Researcher: The target is the cyclophilin TM1367-like domain-containing protein from Chloroflexota, or possibly one domain of it: MNQHKIKIKIGKIEIQGNMNGCETSIKLLDLLPIIAKVNTWGHEIYFPVGLGKEVEPNSSDIVESGSLAYWPPGDAFCIFYGKTPASTSTEIRAASPVTLLGNVLGDETVFKDVSSGEEITLERSS

The starting nanobody, numbered sequentially rather than by an antibody scheme, is: QVQLQESGGGLVQAGGSLRLSCAASGTSPGINFFGWYRQAPGKEREFVATIMSDGLIRYADSVKGRFTISRDNAKNTVYLQMNSLKPEDTAVYYCAVELLDDKGRLYWGQGTQVTVSS

Backbone model:
Amino acid sequence: MNQHKIKIKIGKIEIQGNMNGCETSIKLLDLLPIIAKVNTWGHEIYFPVGLGKEVEPNSSDIVESGSLAYWPPGDAFCIFYGKTPASTSTEIRAASPVTLLGNVLGDETVFKDVSSGEEITLERSS
Amino acid sequence: QVQLQESGGGLVQAGGSLRLSCAASGTSPGINFFGWYRQAPGKEREFVATIMSDGLIRYADSVKGRFTISRDNAKNTVYLQMNSLKPEDTAVYYCAVELLDDKGRLYWGQGTQVTVSS
Repeated sequence: MNQHKIKIKIGKIEIQGNMNGCETSIKLLDLLPIIAKVNTWGHEIYFPVGLGKEVEPNSSDIVESGSLAYWPPGDAFCIFYGKTPASTSTEIRAASPVTLLGNVLGDETVFKDVSSGEEITLERSS
Repeated sequence: QVQLQESGGGLVQAGGSLRLSCAASGTSPGINFFGWYRQAPGKEREFVATIMSDGLIRYADSVKGRFTISRDNAKNTVYLQMNSLKPEDTAVYYCAVELLDDKGRLYWGQGTQVTVSS
């Protein structure tokens, strides 16, 4: 499976991500570049992307710090960098199943300084 | 200081309904989201629902379709309408807020007991 790199820019933050090449990740890559305003939900950044809320066969509500995911109810691209309101003491959780799209390359805790309303640019790097 | 005051708990038969309310004050510079959590004896406090300032709502799978979160911006109040209650919903229910400038930190109410009898 070929992996595709993306670049994530918010303010002074610039970090790469790796996309896993699943059907949803390829559809998202075809929409890049995306410029949007982010929202936070605990240690999750999300923003709508326009994929149309397609049903996905592979989904999970348990994720890892650094996960990139698609959340169908919000039609949203998500970046997890720690615990969310839905998390347990031992698991980082989305509110409901997400499609895993890839992972941040590097230190995802840089996102701790991001506030709701900031502008994100998501673009291909390869 | 953030203050949260919950009300509306009580004892109800299975299949019944309750409406919880939570009034918030001291929430400058603004609320990112209101949330409801619950804690049953011997279990971790768990997420039930959140409502974002832009209106986006999230539910735990166990309550989806039965519970409805809403807010009244004029009263700075969040509600949880709980229908089709089950004994498994028995817990102390906590109101929570996350402020816009204090991401990842939740401020908590005192809790209100909900008991669902079979």

Modeller: All structures and outcomes here come from a prediction model, and real binding may differ.

Researcher: The binder's E98, in CDR3, only grazes the target's T40 and G42. What does E98Y do?

Modeller: It is predicted to be severely damaging. The mutant has no reliable docking position, so its contacts cannot be read. A bulky ring may not fit beside that target loop.

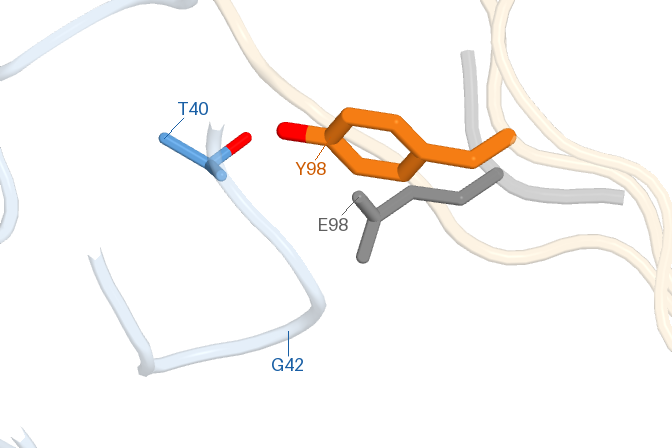
E98Y near target T40 and G42, laid onto the earlier pose, with the old side chain gray, the new one orange and target residues blue. These views use one predicted model apiece and draw its polar contacts as dashes; the text counts only contacts that most of the models share.

Researcher: N32 in CDR1 hydrogen-bonds to the target's T40, including its backbone, and K103 in CDR3 rests against target V114. How about N32L with K103S?

Modeller: The pair is predicted to be very harmful, leaving no dependable pose. Leucine cannot reproduce asparagine's side-chain hydrogen bonds, a plausible cause, but the replacements are not separated here.

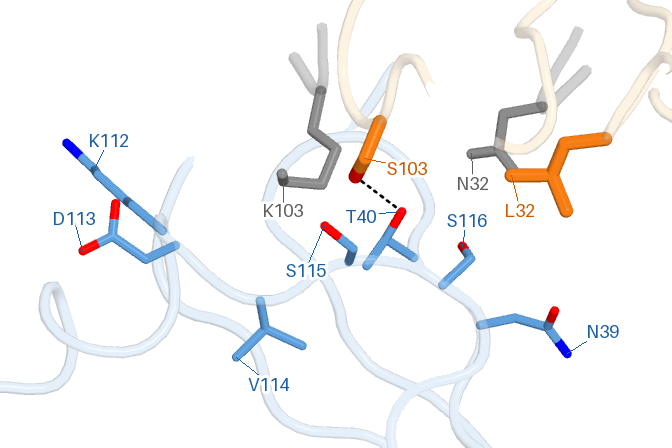
N32L and K103S with target N39, T40 and K112 through S116.

Researcher: F33 in CDR1 packs against the target's W41 and P85, while I57 in CDR2 brushes target W71. What about F33I with I57Y?

Modeller: Heavy damage is predicted, and the binder cannot be placed with confidence. Losing a flat ring against tryptophan and proline could matter, as could the added bulk at 57.

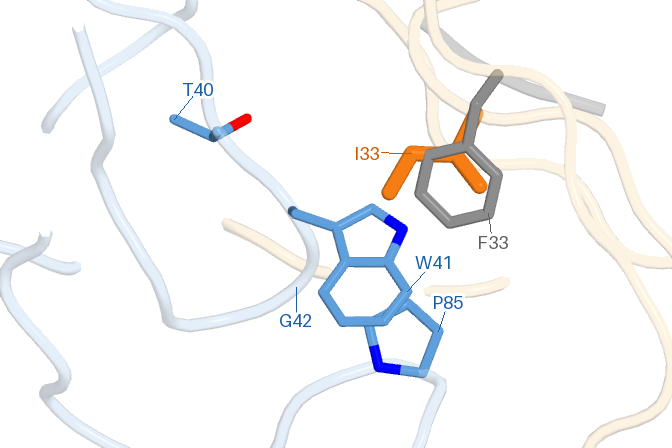
F33I with target T40, W41, G42 and P85.

Researcher: Y59 in CDR2 makes only glancing contact with the target's A95. How does Y59R fare?

Modeller: It is predicted to be advantageous, and this mutant becomes the parent sequence. Arginine touches A95 just as lightly, so the contacts do not explain the gain.

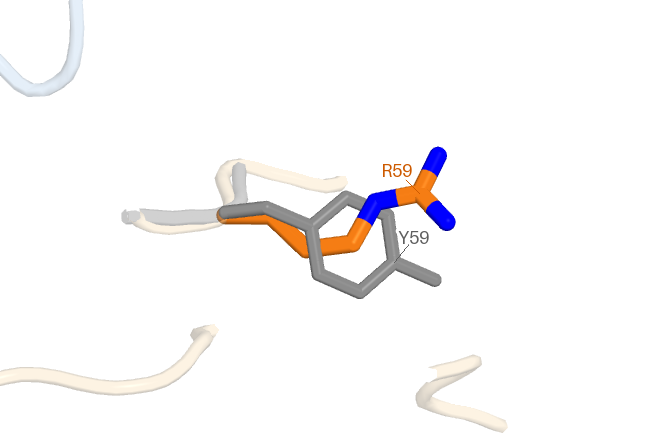
Y59R, with no target residue close enough to draw.

Researcher: In CDR2, D54 skims the target's N39 and I57 skims its W71. What happens with D54T and I57N?

Modeller: Together they are predicted to be highly damaging. T54 has no steady contact, and N57 still skims W71. Elsewhere, the binder's F47 comes off target P85 and its M52 comes off target W41. These peripheral residues may help position the ones that pack.

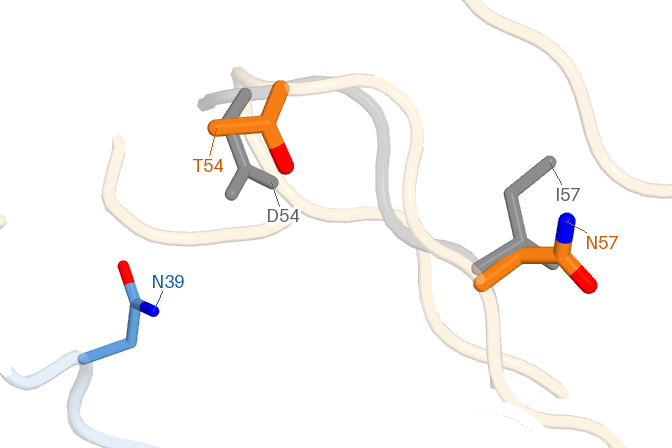
D54T and I57N with target N39.

Researcher: In the current parent sequence, K103 lies against the target's T40 and hydrogen-bonds to its backbone at K112 and V114. And K103P?

Modeller: That is predicted to be helpful, and it is carried forward. Proline keeps the T40 packing and, in place of lysine's bonds, makes a backbone hydrogen bond to target H43, although binder F47 loses target A95. Proline restricts the backbone, which may hold CDR3 in a suitable shape.

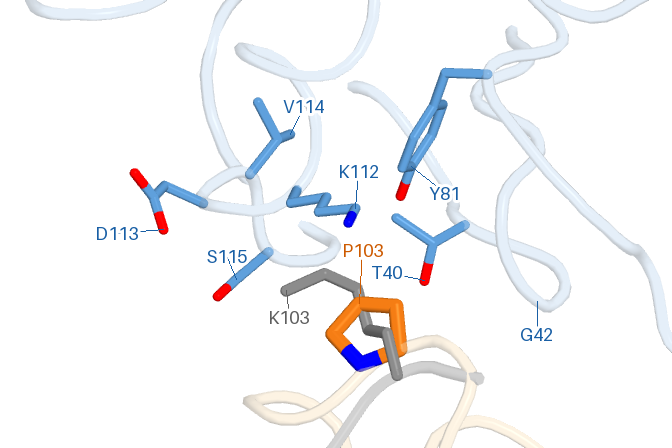
K103P with target T40, G42, Y81 and K112 through S115.

Researcher: The binder's R59 hardly reaches target A95. What does R59P bring?

Modeller: It is predicted to be tolerated, with no real change, so the parent sequence keeps arginine. Proline makes the same faint contact, suggesting that a positive charge is not required here.

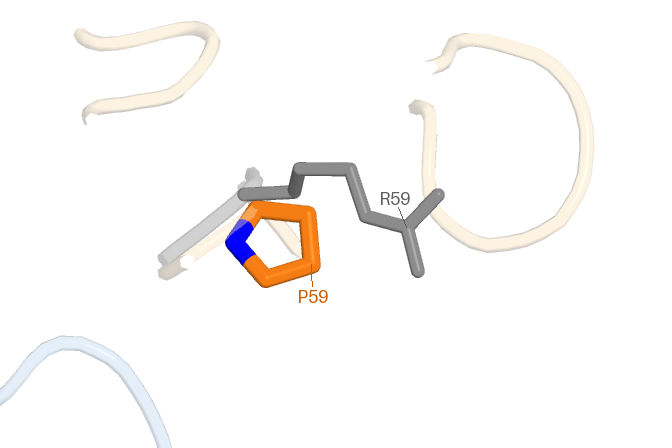
R59P, with no target residue near enough to show.

Researcher: Binder D54 now has no lasting contact, while P103 packs on target T40 and bonds to H43. What about D54K with P103S?

Modeller: The combination is predicted to be harmful. K54 finds no partner. S103 keeps T40 but hydrogen-bonds to target Y81 instead of H43, and binder L100 gains a backbone-to-backbone bond with target S116. The new bonds evidently do not compensate, whether the cost lies in the charge reversal or the lost proline.

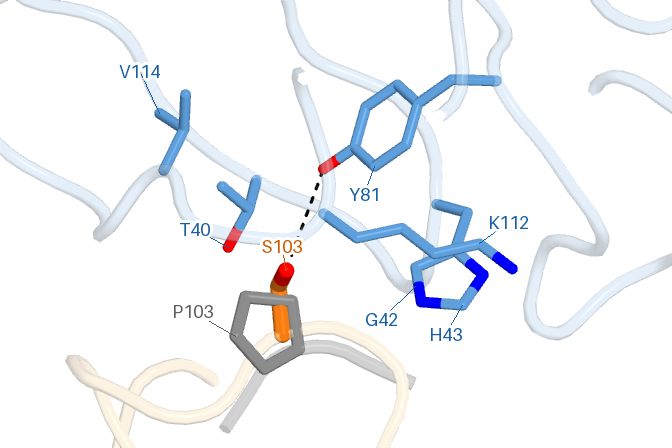
P103S with target T40, G42, H43, Y81, K112 and V114.

Researcher: F33 sits against the target's W41 and P85, and D101 in CDR3 grazes its S115. How do F33W and D101T do?

Modeller: They are predicted to be harmless but no improvement, and neither is kept. W33 packs on the same residues and T101 still grazes S115. Position 33 seems to have room for a larger aromatic ring.

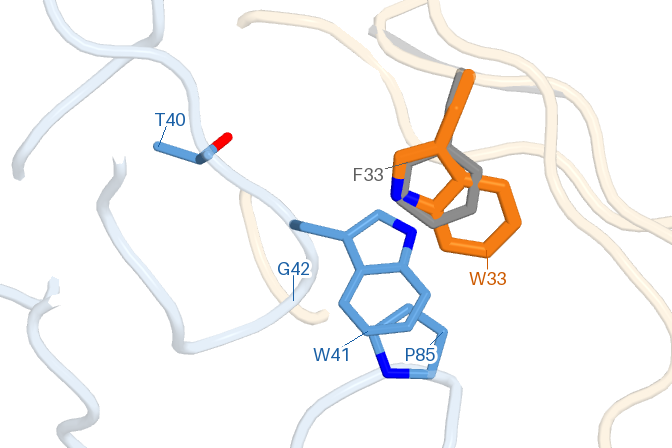
F33W with target T40, W41, G42 and P85.

Researcher: Alongside D101's light touch on target S115, G104 in CDR3 brushes target G42 and H43. What follows from D101R with G104H?

Modeller: This mutant is predicted to be severely damaging, and the pose shifts. R101 has no stable contact. H104 packs on the target's W41, Y46, W71 and A95 and hydrogen-bonds to its E44, the patch that binder R58 occupies in the parent sequence. Binder Y37 and F47 lose their hydrogen bond and packing, respectively, at target P85, and binder E98 loses its bond to the target's G42 backbone. Histidine may be too large for the original arrangement, though R101 could contribute.

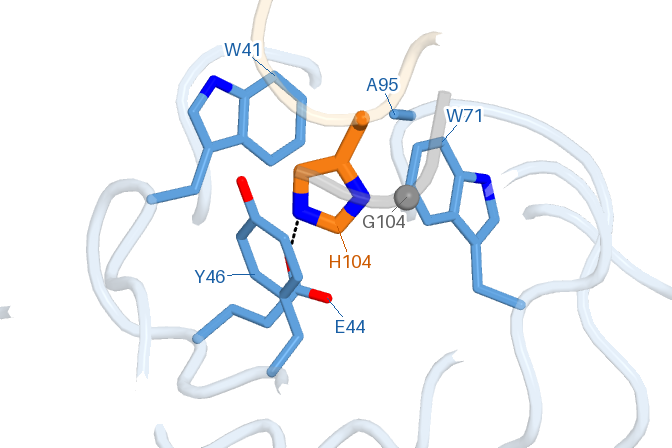
G104H with target W41, E44, Y46, W71 and A95, the old binder laid onto the new pose.

Researcher: M52 in CDR2 leans on the target's W41. What is the effect of M52S?

Modeller: A harmful one is predicted. Serine makes no steady contact, binder L56 leaves target W71, and binder P103 loses target T40 and H43. Methionine's long, nonpolar side chain probably covers the tryptophan and helps seat the other contacts.

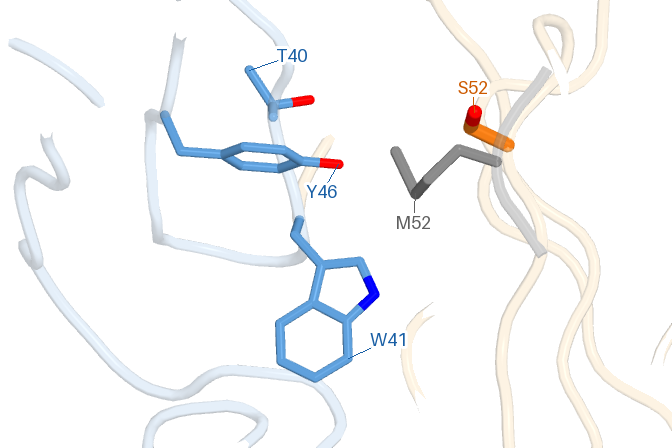
M52S with target T40, W41 and Y46.

Researcher: R58 in CDR2 packs on the target's W41, Y46, W71 and A95 and forms a salt bridge with its E44. P103 meets target T40 and H43. What about R58K with P103K?

Modeller: The pair is predicted to be very damaging. K58 retains the packing and the salt bridge, while K103 keeps T40 but trades H43 for the target's V114 backbone. Undoing the helpful proline likely contributes. Lysine at 58 also lacks arginine's flat end for stacking on rings, but its share is unknown.

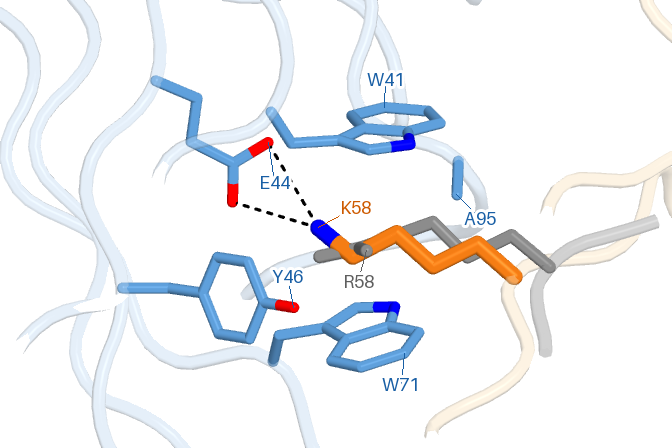
R58K with target W41, E44, Y46, W71 and A95.

Researcher: What does F33I do alone, given phenylalanine's packing on target W41 and P85?

Modeller: Even alone, it is predicted to be highly harmful. Isoleucine keeps W41 but loses P85. Since tryptophan reaches both in a tolerated mutant, the position seems to need a broad ring, and being hydrophobic is not enough.

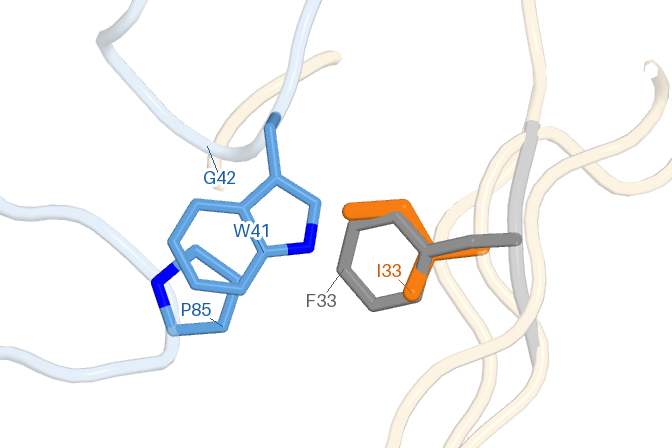
F33I with target W41, G42 and P85.

Researcher: Besides F33's packing there, T50 in CDR2 hydrogen-bonds to the target's W41. How do F33E and T50I fare?

Modeller: Severe damage is predicted, with no trustworthy pose. Glutamate brings charge to a nonpolar patch, and isoleucine removes threonine's hydroxyl. Either could be responsible.

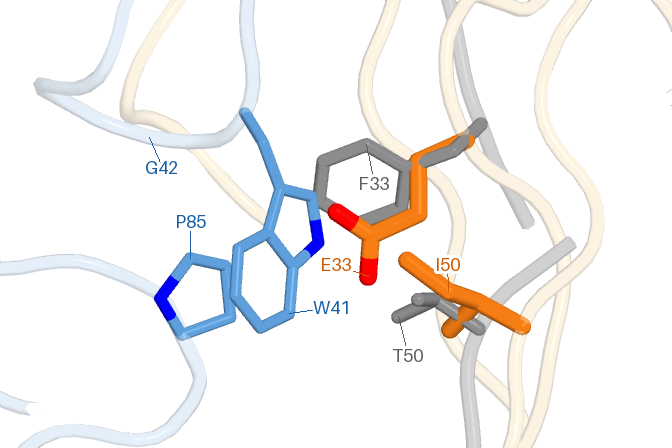
F33E and T50I with target W41, G42 and P85.

Researcher: Binder G104 only just meets the target's G42 and H43. And G104P?

Modeller: It is predicted to be damaging. Proline does pack on G42 and H43, but the neighbouring P103 loses its T40 packing and H43 bond. Both mutants that replace this glycine fare worse, so its small size or flexibility may let the loop settle.

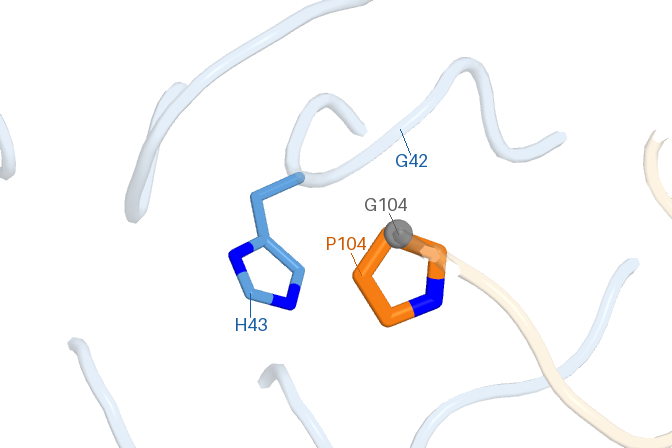
G104P with target G42 and H43.

Researcher: Binder D54 has no steady target partner. What does D54T do by itself?

Modeller: It is predicted to be harmful, though less so than it is with I57N in an earlier parent sequence. Threonine merely grazes target N39, which does not account for the loss. Aspartate may support the CDR2 turn.

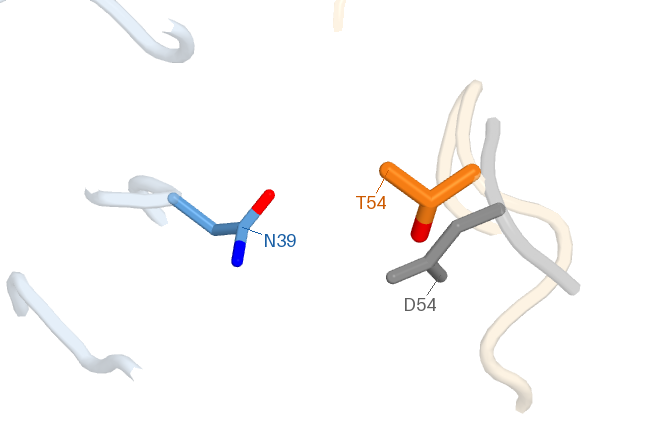
D54T with target N39.

Researcher: P29 in CDR1 makes no persistent contact, and R58 lies on the target's W41, Y46, W71 and A95 while pairing with its E44. What about P29D with R58H?

Modeller: The pair is predicted to be advantageous, and both replacements enter the parent sequence. D29 also lacks steady contact. H58 keeps the packing without the salt bridge, and binder F47 regains target A95. A compact ring may suit this aromatic patch, but neither replacement can be credited alone.

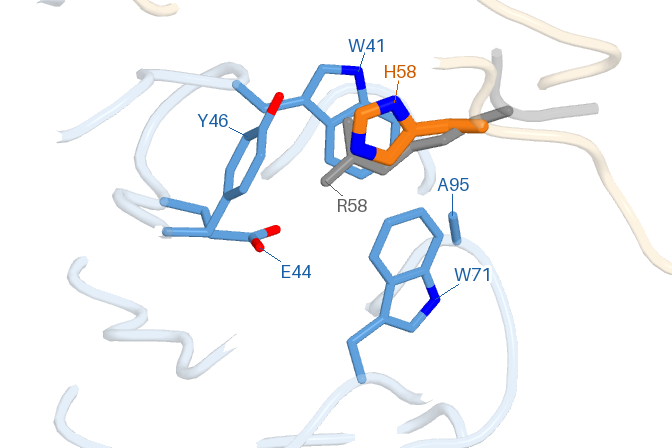
R58H with target W41, E44, Y46, W71 and A95.

Researcher: Binder N32 still hydrogen-bonds to target T40 and its backbone. What happens with N32S?

Modeller: It is predicted to be strongly damaging. Serine barely reaches T40, and the hydrogen bonds disappear. Taken with the leucine mutant, this suggests a need for both asparagine's length and its polar amide.

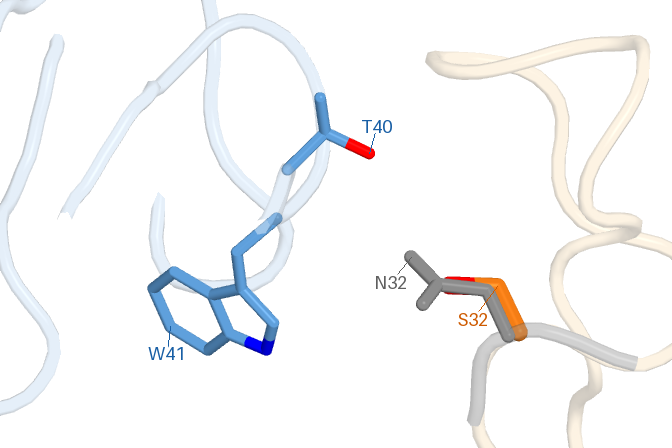
N32S with target T40 and W41.

Researcher: Which design comes out best overall?

Modeller: The one carrying P29D, R58H, Y59R and K103P. It is predicted to be far better than the start, with a confidently modelled interface: QVQLQESGGGLVQAGGSLRLSCAASGTSDGINFFGWYRQAPGKEREFVATIMSDGLIHRADSVKGRFTISRDNAKNTVYLQMNSLKPEDTAVYYCAVELLDDPGRLYWGQGTQVTVSS

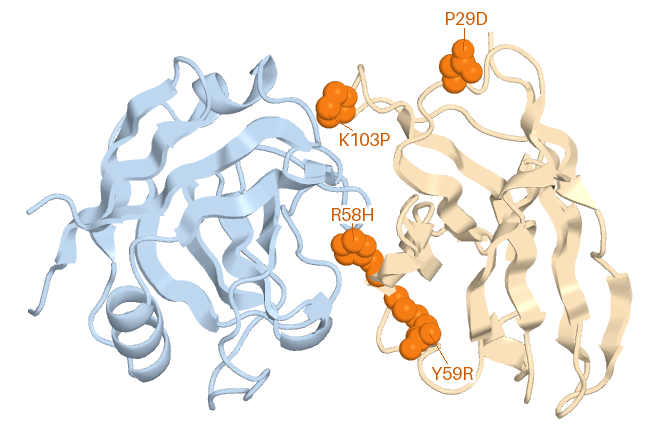
The final complex, with the target pale blue, the binder pale orange and side chains that differ from the start as orange spheres.

Researcher: What does this target want from a binder?

Modeller: The predictions favor surrounding the target's W41 and covering its nearby P85, Y46 and W71. On the binder, that means an aromatic ring at 33, a long nonpolar side chain at 52, and L56 beside a flat group at 58, where histidine serves without a salt bridge. T50 hydrogen-bonds to W41, although its role is not isolated. The binder's framework Y37, F47 and E44 hold the target loop from P85 to S89 and are never varied.

Along the target's T40 to H43, the predictions favor asparagine at binder position 32, proline at 103, glycine at 104 and glutamate kept at 98. Position 59 accepts arginine or proline. They disfavor isoleucine at 33, shortening 32 or 52 to serine, tyrosine at 98, and replacing D54 despite its lack of contact. New contacts seem to be worth little when they displace those already seating the binder.